User: How does this 73-residue minibinder sit on its target, a bacterial BlaI/MecI/CopY family transcriptional regulator?

Target: MSEKTRTKPRPTEAELEILQVLWNEGPSTVRAVHEALVSTKATGYTTTLKLMQKMADKGLVTRDESRRSHVYTAAMEAEKTQRQLVQHLLHGAFGGAPGRMVMQALSENPATEEELAEIRQLLDELEHNKRNGETAK

Starting binder: SVAEEKAAIFVEGLRLFDSFRRALEERGASEKKFRKLNSAELVFLNQLSQSDDIDYLESSLNTFYRQGSALLN

Model: The helical binder has no reliably predicted position on the target. All structures here are computed, so read every binding effect as a prediction, not a measurement.

User: Should A7S/L42I go into affinity maturation?

Model: No, it is predicted to undermine binding. These mutations lie in the binder's first and second helices, but neither design docks convincingly, so contacts cannot explain why.

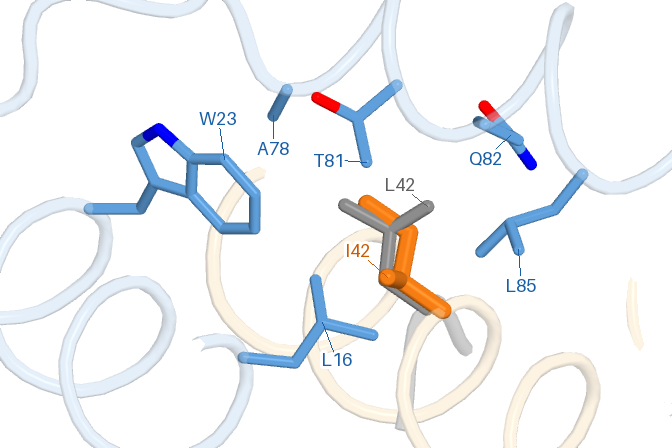
L42I near target W23, T81 and L85, with the old side chain gray, the new one orange and target residues blue. The close-ups each come from a single predicted structure, whose polar contacts are dashed; some don't hold up in repeat predictions, and the text doesn't count them.

User: What would you expect from N46I?

Model: Expect weaker binding than the start. A polar amide in helix 2 becomes hydrophobic, and the binder's placement stays uncertain.

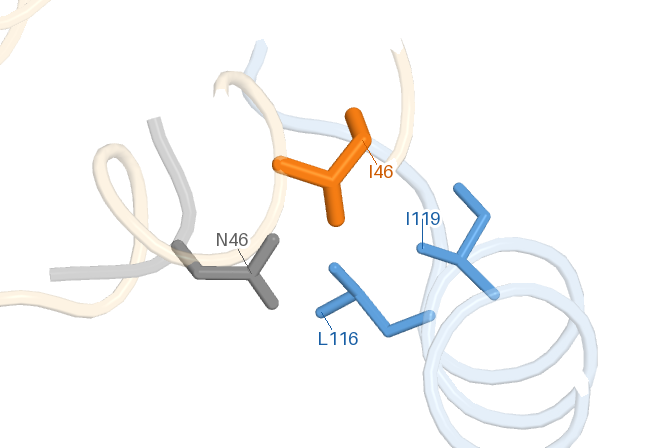
N46I with target L116 and I119, the old binder overlaid on the new pose.

User: Could R15L/Y56S cost the binder some grip?

Model: Yes, the predicted grip loosens. Helix 1 loses a charge and helix 3 an aromatic ring, with no dependable interface to interpret.

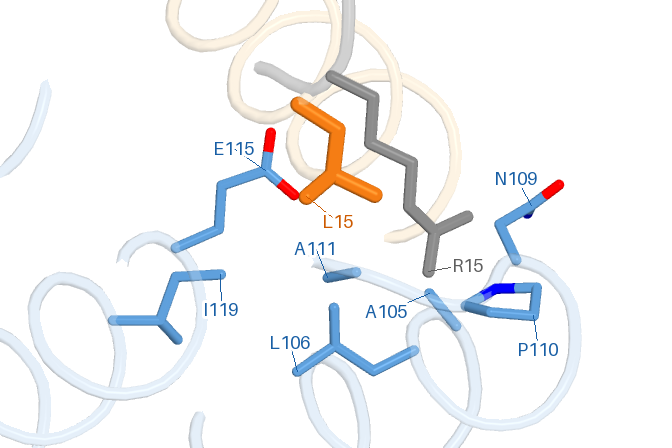
R15L near target L106, A111 and E115.

User: Is L48S worth keeping?

Model: No, modelled binding worsens. Serine replaces a hydrophobic side chain in helix 2, and docking remains unresolved. The start is still the best design so far.

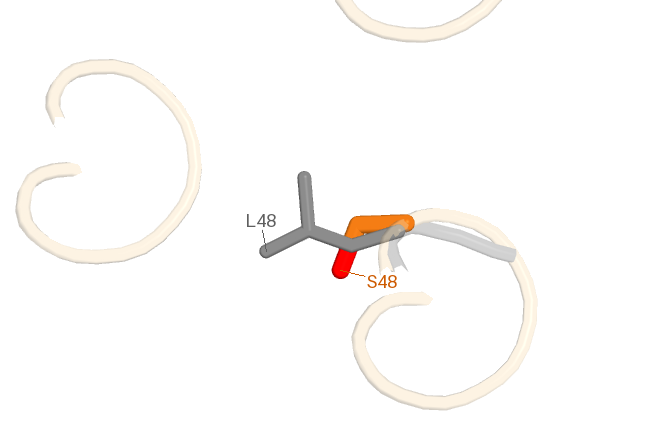
L48S in overlay, with no target residue close enough to draw.

User: What should happen with K36R/N46I?

Model: Expect far stronger binding, making this the best design so far. Previously unplaced, helix 2 now settles on the target. Binder R36 lies against target N24 and forms a salt bridge with E25, while binder I46 nestles against the target's hydrophobic L16, W23 and L85. Since N46I alone fares worse, K36R matters here, but whether it would suffice alone is unknown.

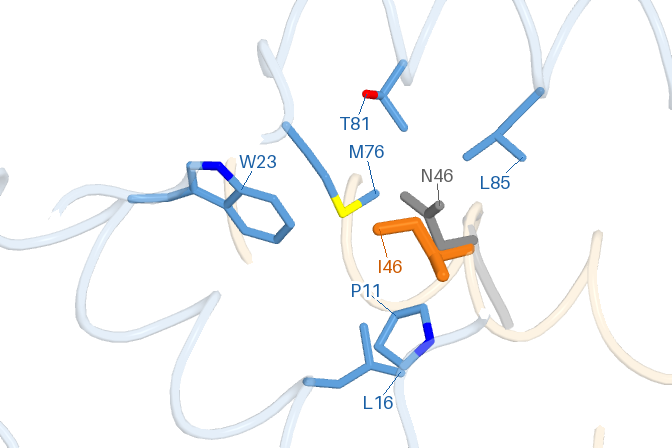
N46I with target L16, W23 and L85, the old binder overlaid on the new pose.

User: Could adding A8Q/R36H loosen that hold?

Model: Yes, the computed hold is far weaker. Position 8 in helix 1 has no lasting contact either way. H36 only grazes target Q20 and N24, giving up the salt bridge. Binder S39 gains a hydrogen bond to target Q20 as binder Q67 loses one, and binder V43 leaves target W23. Shorter, mostly neutral histidine plausibly suits the target's E25 poorly, though the two mutations are not separated.

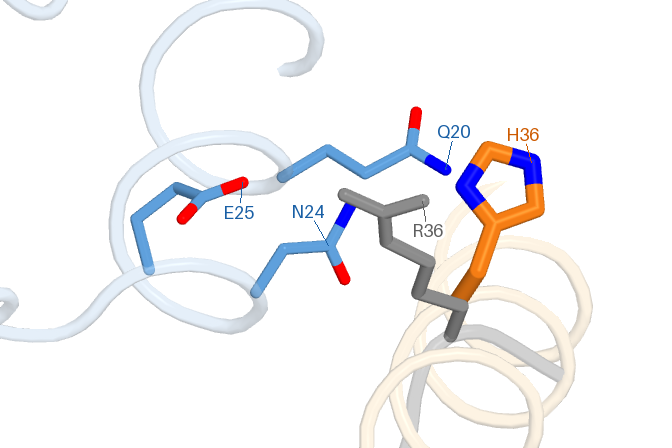
R36H beside target Q20, N24 and E25.

User: Should E5F/F10L be carried forward?

Model: No, predicted binding falls sharply. In helix 1, E5 has no steady partner, while F10 rests on target L90. With both changed, the binder has no reliable placement. Losing the ring at 10 may be responsible, but E5F could contribute.

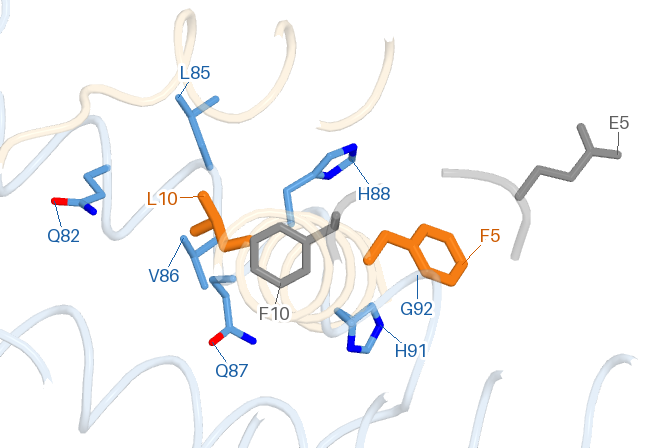
E5F/F10L overlaid on the earlier pose, near target L85, V86 and H88.

User: What would R15W do?

Model: Expect much weaker binding. R15 in helix 1 makes no consistent target contact in this design, yet bulky tryptophan leaves the docking uncertain. The contacts do not explain this.

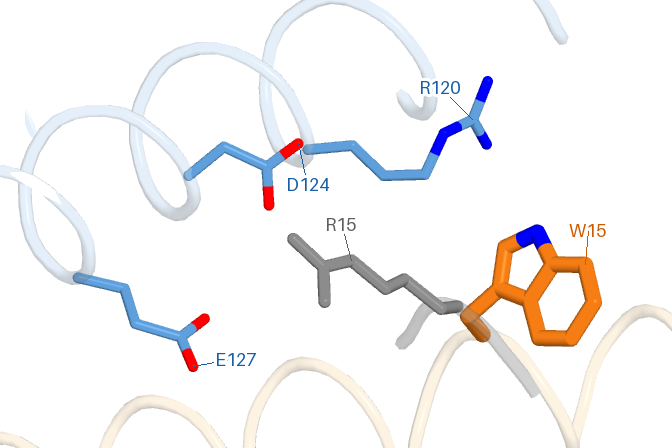
R15W overlaid on the earlier pose, with target R120, D124 and E127.

User: Might A8S weaken the grip?

Model: No, the predicted grip stays about the same. Neither small side chain steadily meets the target, although binder V43 loses contact with target W23. The best design so far keeps A8.

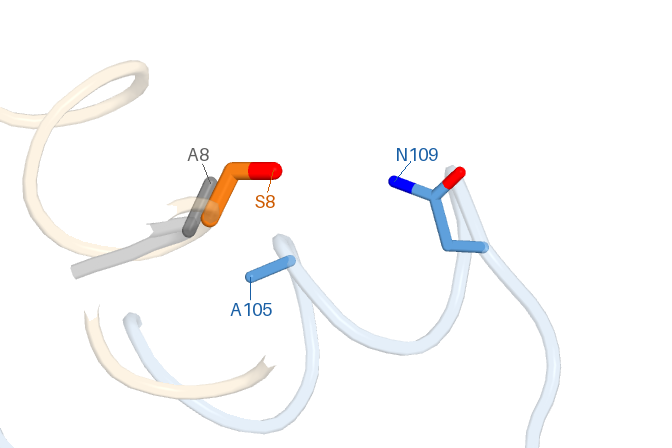
A8S near target A105 and N109, the old binder overlaid on the new pose.

User: Does S49D belong in the next round?

Model: Yes, it is predicted to boost binding and joins K36R/N46I. S49 in helix 2 only brushes target R10, L85 and L89. Aspartate sits against target L85 and hydrogen-bonds to H88. Giving that histidine an acceptor seems to outweigh losing binder V43's contact with target W23.

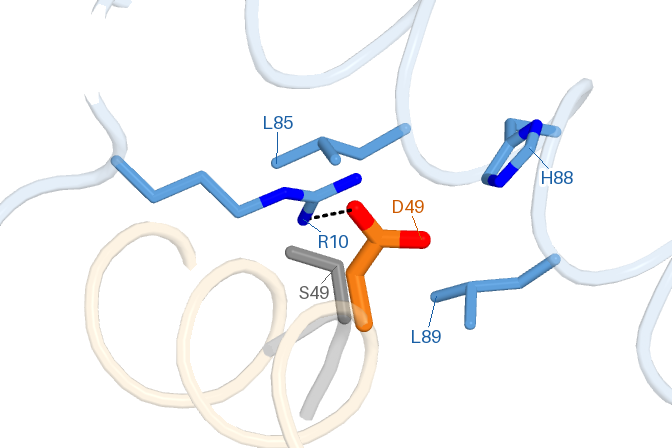
S49D among target R10, L85, H88 and L89.

User: What do you anticipate from F10P?

Model: Expect a large loss of binding. F10 fits against target L89, L90 and F94, whereas the proline variant has no trustworthy pose. Proline removes the aromatic surface and probably distorts helix 1 too.

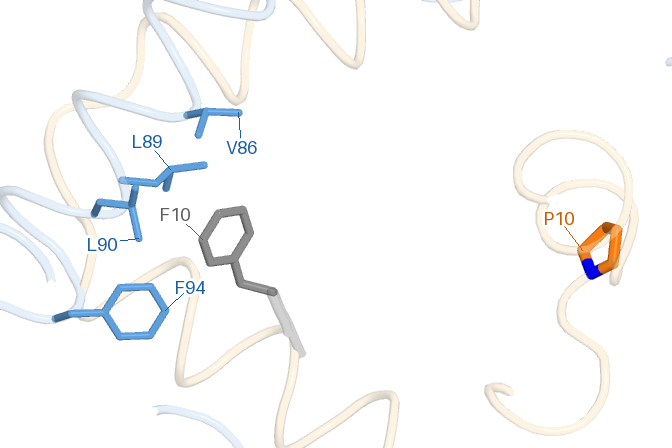
F10P overlaid on the earlier pose, with target L89, L90 and F94.

User: Could L42M/D49K cost some grip?

Model: Yes, the modelled grip loosens greatly. In helix 2, M42 keeps leucine's contacts with target W23, T81 and Q82 but loses A78. K49 still touches target L85 but lacks the hydrogen bond to H88. Either the more flexible methionine or the charge reversal could be to blame, or both.

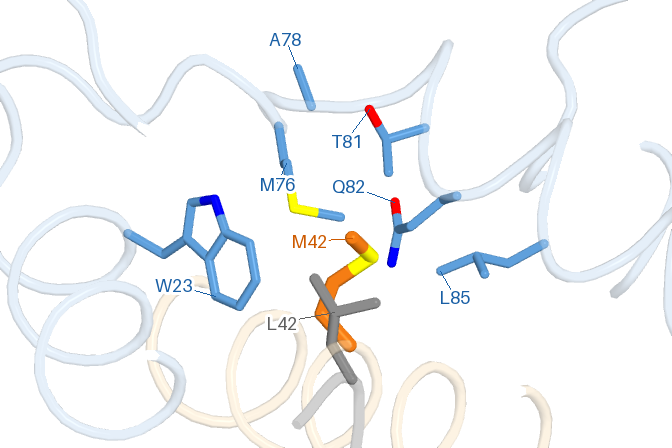
L42M near target W23, A78, T81 and Q82.

User: Should E41H be included?

Model: Yes, computed binding improves, so it enters the best design so far. E41 in helix 2 scarcely reaches target Q82, whereas histidine hydrogen-bonds to it. Binder L45 also gains contact with that glutamine, and binder V43 returns to target W23, suggesting a better-seated helix.

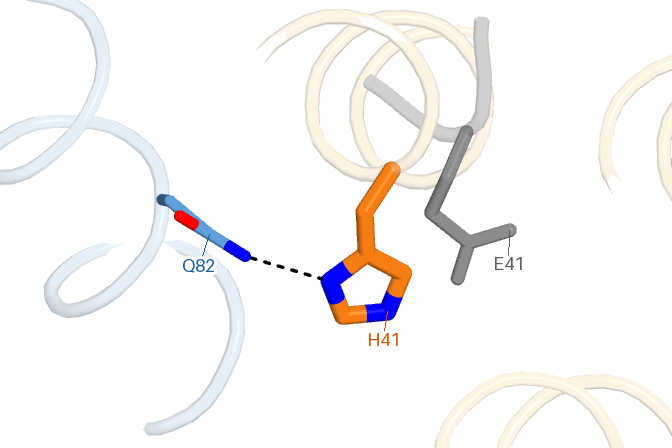
E41H beside target Q82.

User: How would R15V fare?

Model: Expect roughly unchanged binding, so R15 stays. Arginine now leans on target A111, while valine meets target I119 instead, apparently an even trade.

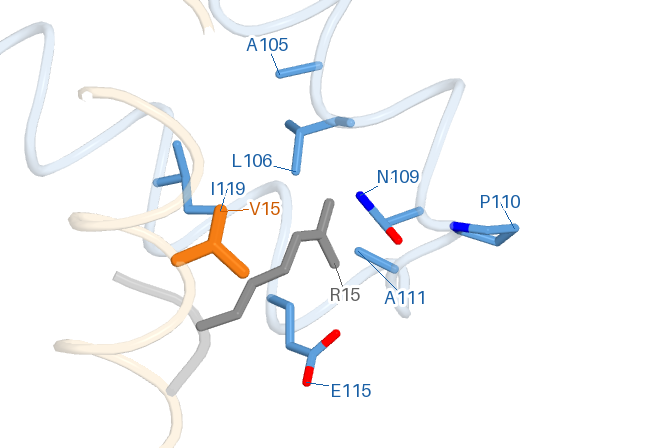
R15V near target A111, E115 and I119.

User: Would F10Y put the hold at risk?

Model: Yes, the predicted hold weakens. Phenylalanine contacts target V86, L89, L90 and F94, while tyrosine keeps only F94 and adds V102. Binder V43 and L45 also lose target W23 and V86, respectively. The added hydroxyl probably fits this nonpolar patch poorly.

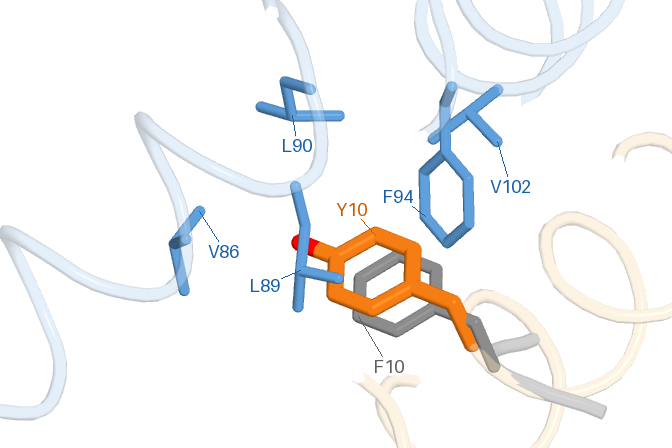
F10Y among target V86, L89, L90, F94 and V102.

User: Should L45F go forward?

Model: No, it is predicted to reduce binding. Both side chains touch target Q82, L85 and V86 from helix 2. Binder F10 gains target V102, but binder H41 loses its hydrogen bond to target Q82, perhaps because the larger ring crowds it.

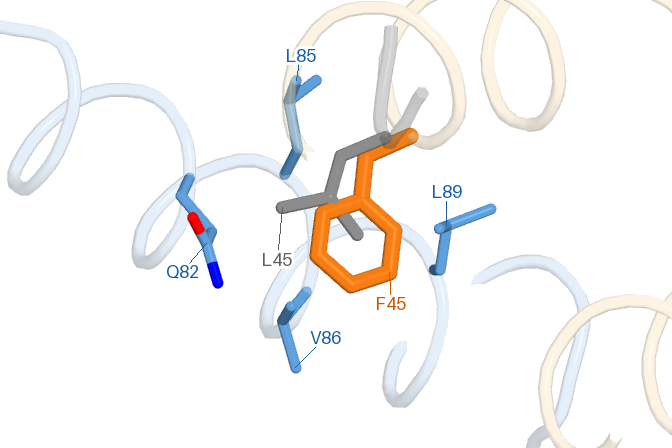
L45F beside target Q82, L85 and V86.

User: Which design is best overall, and what does this target want?

Model: K36R/E41H/N46I/S49D, which has a confidently modelled interface and far better predicted binding than the start.

Final binder: SVAEEKAAIFVEGLRLFDSFRRALEERGASEKKFRRLNSAHLVFLIQLDQSDDIDYLESSLNTFYRQGSALLN

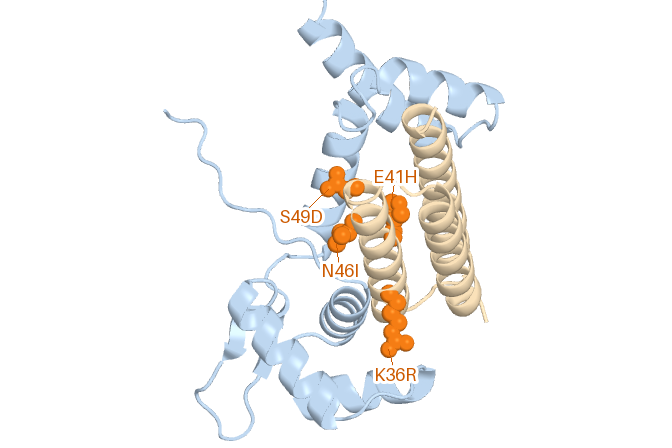
The whole final complex, with the target pale blue, the binder pale orange and mutated side chains as orange spheres.

The predictions favor hydrophobic contact from two helices. In helix 1, F10 covers target V86, L89, L90 and F94, with binder A3, A7 and V11 extending the contact. In helix 2, L42, V43 and I46 gather around target W23, while binder L45 meets target L85 and V86.

They also favor matched polar partners around that core: a long cation at binder position 36 for target E25, histidine at 41 for target Q82, and aspartate at 49 for target H88 and, in the final model, a salt bridge with target K8.

Serine at 8 and valine at 15 appear tolerated. The predictions argue against proline or tyrosine at 10, tryptophan at 15 and phenylalanine at 45. Histidine at 36 and lysine at 49 also look unfavorable, though each appears only alongside another mutation.